# Mutating a minibinder against an ASCH domain-containing protein

The starting design is a helical minibinder of 81 residues that rests its third and fourth helices against the target, an ASCH domain-containing protein. Every structure and binding effect described here is computed, and none has been measured.

Target sequence: MIYKAISLKQPWANLVASGKKAIETRKWKTNYRGDLVICSSKKPDIHPAGYALCIAELYHIEPMKKNHERHACIKVYPGAYSWFLKNIRPISPIIPVKGQLGIFDLKL

Starting binder: SELAFLRRELDRMLGMTDDEMREELKTKPDETMRILHRIVMGLMAGGLTLTPAQADRFMEIQTLAPMAMEAADEAENENNQ

Folding the sequences together gives this model.
């Protein structure tokens, strides 16, 4: 099955997988809405680096506001867009993956 | 112990200026990010705690790390052809 995927560095990938981070942030936006496999980047090299952790639904993007910070787990920064995530579904067991920049296709 | 080590590292980072933190992220990014990750895991599990002021400062520190790491994503997003 081919999925859209995105990489996050730790600790943010684990924060998404746990449900504590319901907003991802980027300085770019996309018209894509739907499921994203959340992958942990290979850096830092600490478990679970290089694994697909969960599937989240990207349902809305807007410019980041101050009141997004708690769910984004990061202070607002210039040019940030908030990517709203819901329906977090763990991948168990986690799957080793080769991540890429941006949104990429991932066969699971 | 792991928690004792992480408490010392957390306190050290909380006392750093932004420029000191940026310099550490620049000179030893993998080591620094591994320690940050372990600190966040300790906070999630309840083995480490923060006062409200420390929590605000820690969020600032976390912000510095993603900004240093997202430059490559910006290049991708611009559709640099």
């Amino acid at each position: 099955m081919i999925y859209k995927a995105i990489s996050l560095k730790q600790p943010w990938a684990n924060l998404v997988a746990s449900g504590k981070k319901a907003i991802e942030t980027r300085k770019w936006k996309t018209n894509y809405r739907g499921d994203l496999v959340i992958c942990s980047s290979k850096k830092p090299d600490i478990h679970p680096a290089g694994y697909a952790l969960c599937i989240a639904e990207l349902y809305h993007i807007e410019p980041m506001k101050k009141n997004h910070e708690r769910h984004a787990c990061i202070k607002v920064y210039p040019g940030a867009y908030s990517w709203f995530l819901k329906n977090i579904r763990p991948i168990s067991p986690i799957i080793p993956v080769k991540g890429q920049l941006g949104i990429f296709d991932l066969k699971l | 112990s792991e928690l004792a080590f992480l408490r010392r590292e957390l306190d050290r980072m909380l006392g750093m200026t932004d420029d000191e933190m940026r310099e550490e992220l620049k000179t030893k990014p993998d080591e620094t990010m591994r320690i940050l990750h372990r600190i966040v895991m300790g906070l999630m599990a309840g083995g480490l705690t923060l006062t409200p002021a420390q929590a605000d400062r820690f969020m600032e520190i976390q912000t510095l790390a993603p900004m240093a790491m997202e430059a490559a994503d910006e290049a991708e997003n611009e559709n640099n052809q």

Helix 3 makes largely nonpolar contacts. Its M33, R34, H37 and R38 gather around the target loop bearing P44 and I46, while V40, M41 and M44 follow the target helix containing P11, N14 and L15. Helix 4 covers target W12 and the target loop from C73 to K75, where binder D56 forms a salt bridge with the lysine and binder T63 hydrogen-bonds to its backbone.

Round 1. R34->K changes a helix 3 arginine that leans on target I46. The mutation is predicted to boost affinity, and the variant becomes the working design. The lysine keeps that contact, reaches target D45 and hydrogen-bonds to its backbone. Since the charge is unchanged, the gain probably comes from a compact amine fitting this loop better than a broad guanidinium group.

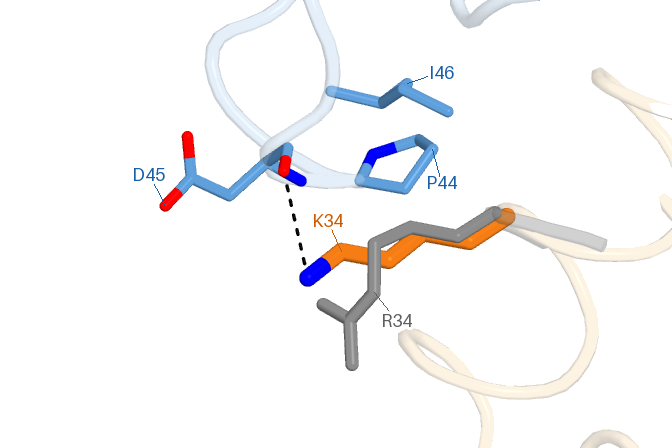
R34->K beside target P44, D45 and I46, with the old side chain in gray, the new one in orange and target residues in blue. These views use one predicted model apiece and draw its polar contacts as dashes; only those that persist from model to model count as bonds in the text.

Round 2. M44->I replaces a helix 3 methionine lying against target L15. With isoleucine, the binder is expected to bind much less tightly, so methionine stays. No reliable bound arrangement emerges, leaving no new contacts to inspect. Both residues are hydrophobic, but isoleucine is shorter and branches next to the backbone, so it may lack the reach and flexibility needed here.

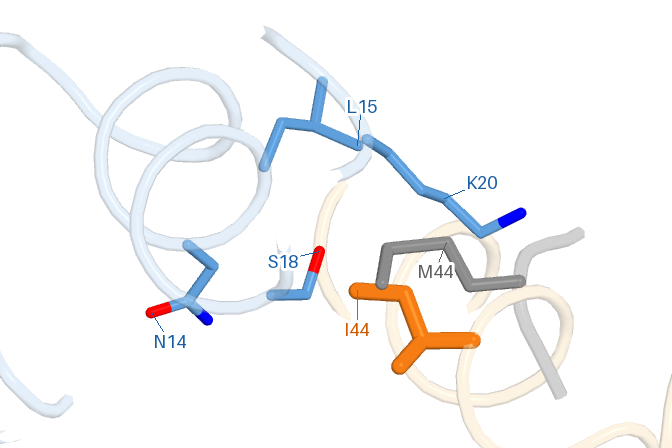
M44->I with target N14, L15, S18 and K20.

Round 3. H37->F alters the helix 3 residue that touches target Q10, P11 and I46. The F37 form is modelled to grip the target more tightly and is carried forward. Phenylalanine keeps those partners and adds target N14 and P48. The binder also shifts, and its M67 and M69 leave target Y77 and K9, respectively. A larger, nonpolar ring plausibly suits this patch of proline and isoleucine well enough to outweigh those losses.

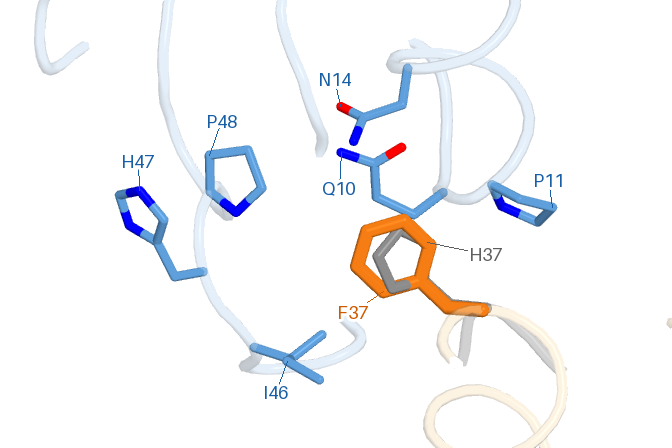
H37->F among target Q10, P11, N14, I46, H47 and P48.

Round 4. M59->A trims a helix 4 methionine that spans target E69, C73, I74 and K75. Under this variant, the interaction is predicted to be strongly disfavoured, and M59 is retained. The binder can no longer be placed with confidence. A methyl group presumably cannot cover the surface that methionine does, however well alanine suits a helix.

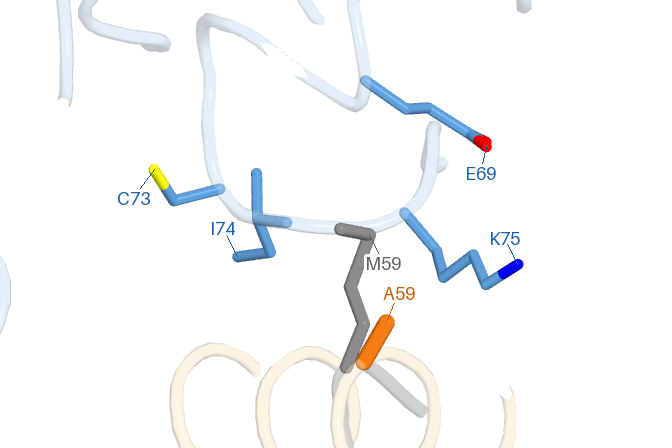
M59->A laid onto the earlier design's pose, near target E69, C73, I74 and K75.

Round 5. M59->G removes altogether the side chain that meets target E69 and C73 to K75. The mutation severely compromises computed affinity and is dropped. Again there is no dependable model of the complex. Glycine may loosen the helix, but the similar result with alanine points to lost packing as the shared cause.

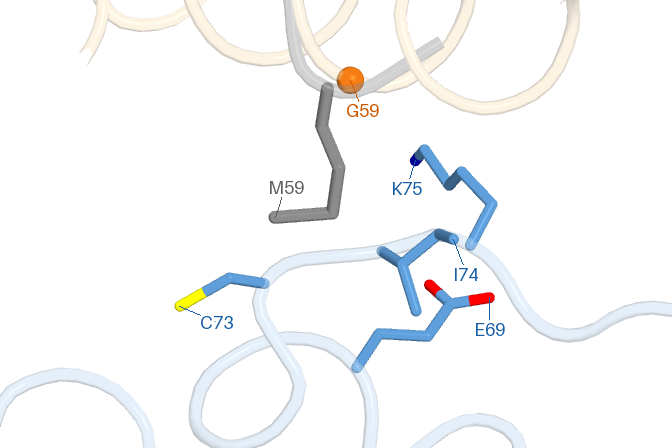
M59->G superposed on the earlier design's pose, with target E69, C73, I74 and K75.

Round 6. E24->L + E60->T changes a helix 2 glutamate with no lasting target contact and a helix 4 glutamate resting against target K75. With both mutations, the binder is expected to bind more tightly, and both join the working design. L24 still has no regular partner, whereas T60 gains a hydrogen bond to target K75; binder M59 loses touch with target C73. The new bond is a tempting explanation, but neither mutation is tested alone.

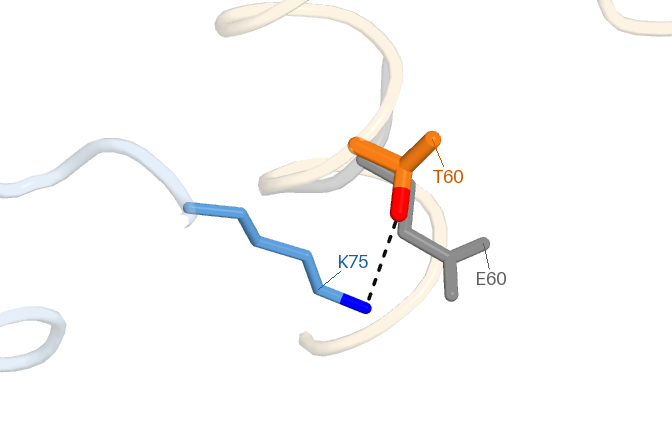
E60->T next to target K75.

Round 7. M59->A is now made in the updated working design, where the methionine contacts target E69, I74 and K75. The A59 form is predicted to grip far less tightly and is set aside. It yields no trustworthy placement, which suggests that the neighbouring T60 cannot make up for the missing methionine.

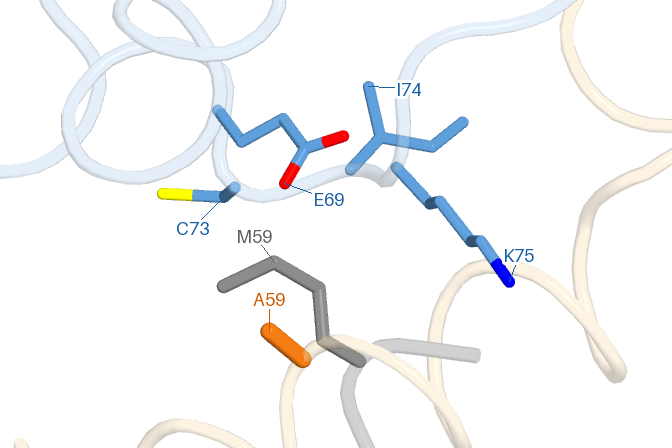
M59->A facing target E69, C73, I74 and K75.

Round 8. P66->S replaces a proline within helix 4 that sits against target W12. Under this variant, the interaction is predicted to be strongly favoured, and the serine is kept. It touches the same tryptophan, while binder M69 regains target K9. That small change in contacts hardly explains so large a gain. Proline lacks the amide hydrogen needed for helical hydrogen bonding, so replacing it may let helix 4 lie more comfortably along the target.

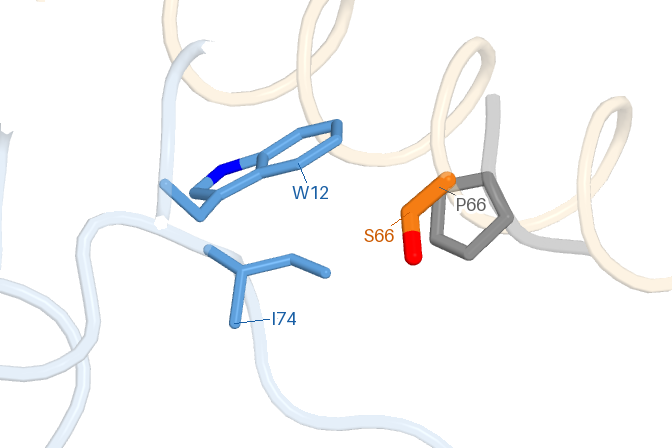
P66->S with target W12 and I74.

Round 9. F37->L + D73->W changes the helix 3 ring that contacts target Q10, P11, N14, I46 and P48, and a helix 4 aspartate paired with target K9. Together the mutations sharply compromise predicted affinity, and neither is kept. L37 reaches only target Q10 and P11, while W73 lies against target K9 and L101 without the salt bridge. Reduced packing, the lost charge pair or both could be responsible.

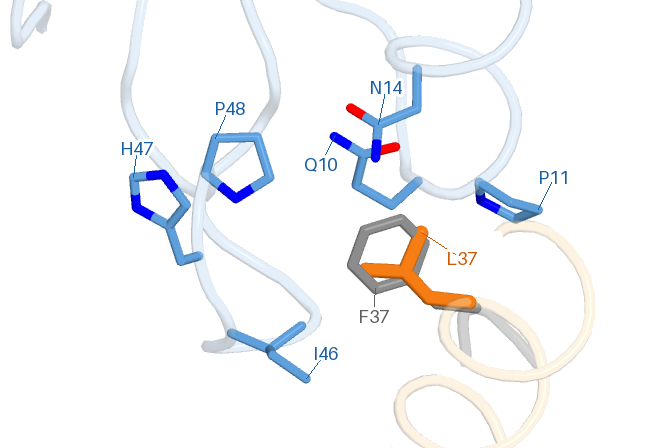
F37->L among target Q10, P11, N14, I46, H47 and P48.

Round 10. M44->W puts an indole in place of the helix 3 methionine touching target L15 and K20. With tryptophan, the binder is expected to bind less tightly, so the working design stands. W44 keeps target K20 but trades L15 for S18, and binder K34 picks up target P44. Taken with the isoleucine result, this suggests that a slender, flexible chain reaches target L15 better than a branched or bulky one.

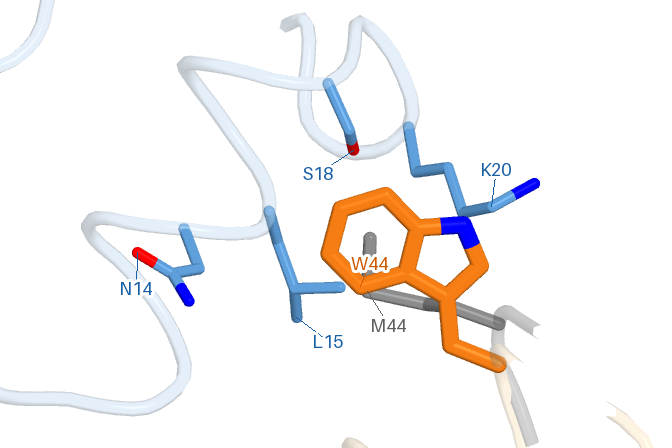
M44->W beside target N14, L15, S18 and K20.

Round 11. T63->K changes the helix 4 threonine that nestles against target I74 and K75 and hydrogen-bonds to the latter's backbone. The K63 form is modelled to grip less tightly and is not adopted. Lysine extends to target Y77 but gives up that bond, and binder T60 loses its own bond to target K75. New hydrogen bonds link binder M59 to target K75 and binder Q62 to target W12 and C73, yet apparently do not repay the loss of those made by the threonines.

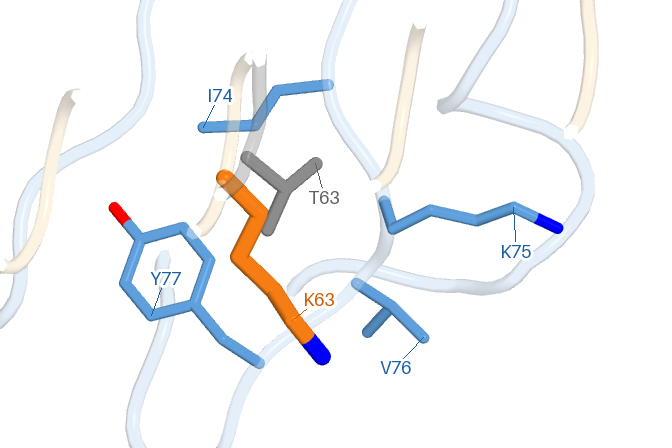
T63->K along target I74, K75, V76 and Y77.

Round 12. T63->W + E70->D alters that same threonine at target I74 and K75 and shortens a helix 4 glutamate paired with target K27. Under this variant, the computed interaction is heavily disfavoured, and both mutations are discarded. W63 touches target I74, K75 and Y77 without the backbone hydrogen bond. D70 loses the salt bridge and only grazes target K9, while binder M59 leaves target E69. Each mutation removes a polar link, so both may contribute.

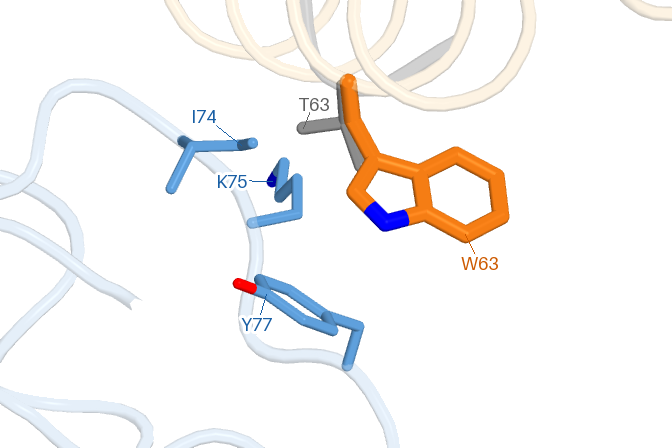
T63->W with target I74, K75 and Y77.

Round 13. M33->K + A65->M changes a helix 3 methionine on target W12 and P44, and a helix 4 alanine that just brushes the same tryptophan. The pair is predicted to leave affinity about the same and is not carried forward. K33 only skims target P44 and I46, and binder F37 loses target N14 and P48. Meanwhile, M65 settles on target P11 and W12, and binder M69 reaches target W12 and P44. Gains on helix 4 may offset losses on helix 3.

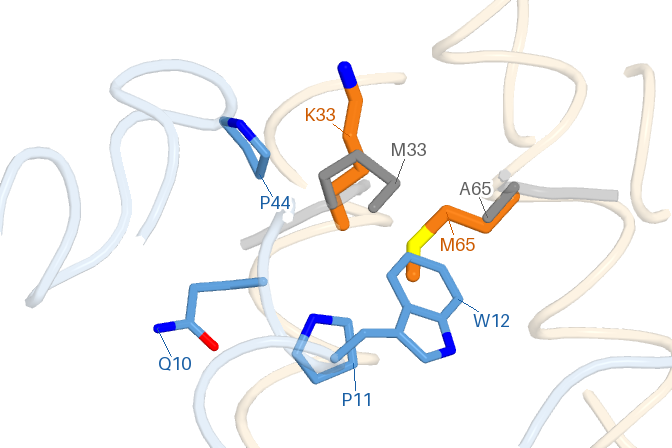
M33->K + A65->M around target Q10, P11, W12 and P44.

Round 14. E76->D shortens a helix 4 glutamate in marginal contact with target K43. With aspartate, the binder is expected to bind about as tightly, and E76 stays. D76 has no persistent target partner, consistent with a peripheral position that contributes little with either acid.

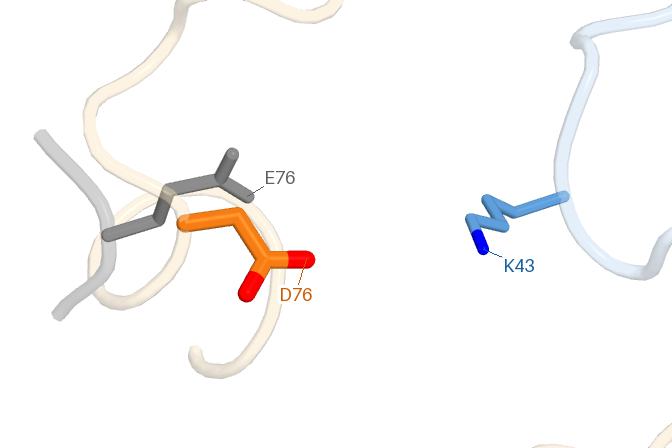
E76->D near target K43.

Round 15. T63->W, on its own, replaces the threonine that touches target I74 and bonds to the backbone of target K75. The W63 form is predicted to grip much less tightly and is rejected. It still contacts both residues, but the hydrogen bond disappears and binder M33 comes off target W12. Tryptophan therefore does harm without E70->D. Like lysine, it forfeits the bond, and its rigid bulk may explain the heavier penalty.

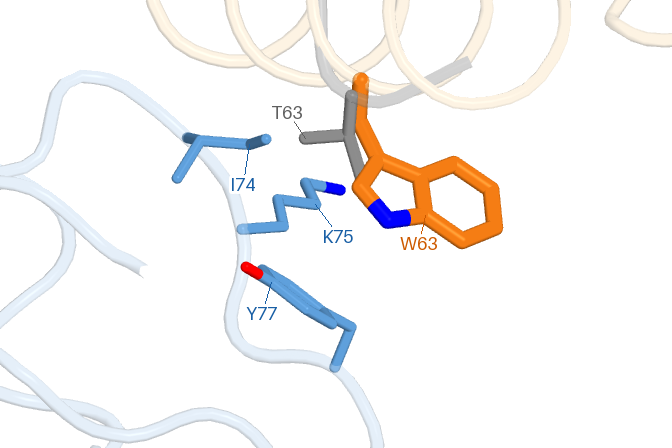
T63->W beside target I74, K75 and Y77.

Round 16. Q62->Y enlarges a helix 4 glutamine lying at the edge of contact with target P11, W12, L15 and C73. The mutation greatly compromises modelled affinity, so glutamine remains. Tyrosine engages those same residues more fully, while binder M59 loses target E69. The contacts do not readily explain such a drop, though the ring may crowd the interface.

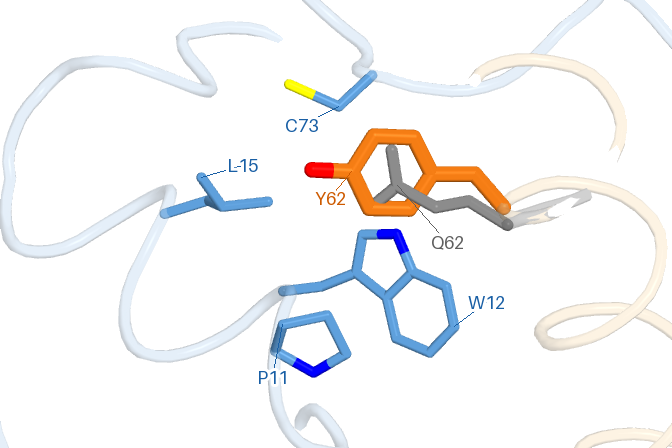
Q62->Y among target P11, W12, L15 and C73.

Round 17. K34->M + V40->M changes two helix 3 residues, the lysine on target D45 and I46 and the valine on target P11 and L15. Under this variant, the interaction is expected to be strongly disfavoured, and the working design is unchanged. M34 keeps only target I46, and M40 only target P11. Binder F37, M41 and M44 also lose target P48, N14 and L15, respectively. The whole helix seems less well seated, although the effect cannot be assigned to either mutation.

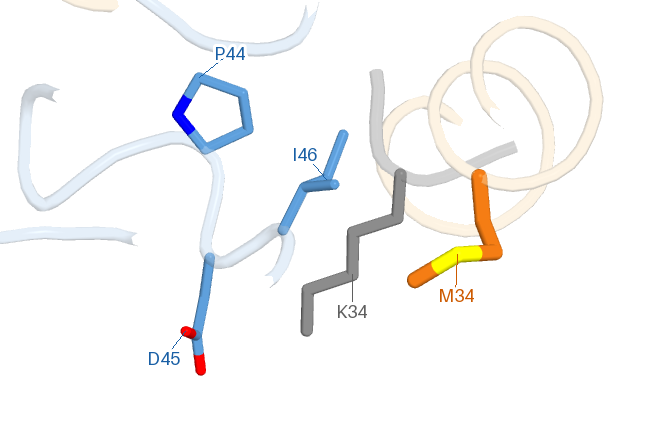
K34->M with target P44, D45 and I46.

The best design overall is the one reached in round 8, carrying E24->L + R34->K + H37->F + E60->T + P66->S. It is predicted to bind far better than the starting design, and its interface is modelled with confidence.

Final binder: SELAFLRRELDRMLGMTDDEMRELLKTKPDETMKILFRIVMGLMAGGLTLTPAQADRFMTIQTLASMAMEAADEAENENNQ

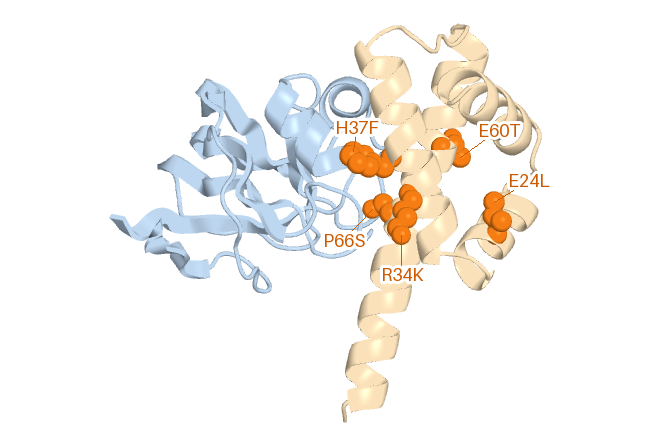
The final complex, with the target in pale blue, the binder in pale orange and side chains that differ from the start as orange spheres.

On helix 3, the predictions favour phenylalanine at binder position 37, bridging target P11, I46 and P48, lysine at 34 beside target D45, and a flexible methionine at 44 against target L15. On helix 4, they favour a long hydrophobic methionine at 59 and a small hydrogen-bonding threonine at 63, both holding target I74 and K75, along with serine over proline at 66 next to target W12. The best model also uses a compact valine at 40, a threonine at 60, and acids at 56, 70 and 73 that pair with target K75, K27 and K9, though their individual contributions are untested.

The changes to avoid, by the same predictions, are shrinking binder position 59, placing branched or bulky residues at 44, lengthening 63 and putting a large ring at 62. This target appears to prefer side chains that match the available space and preserve its hydrogen bonds, even where a larger residue would touch more of its surface.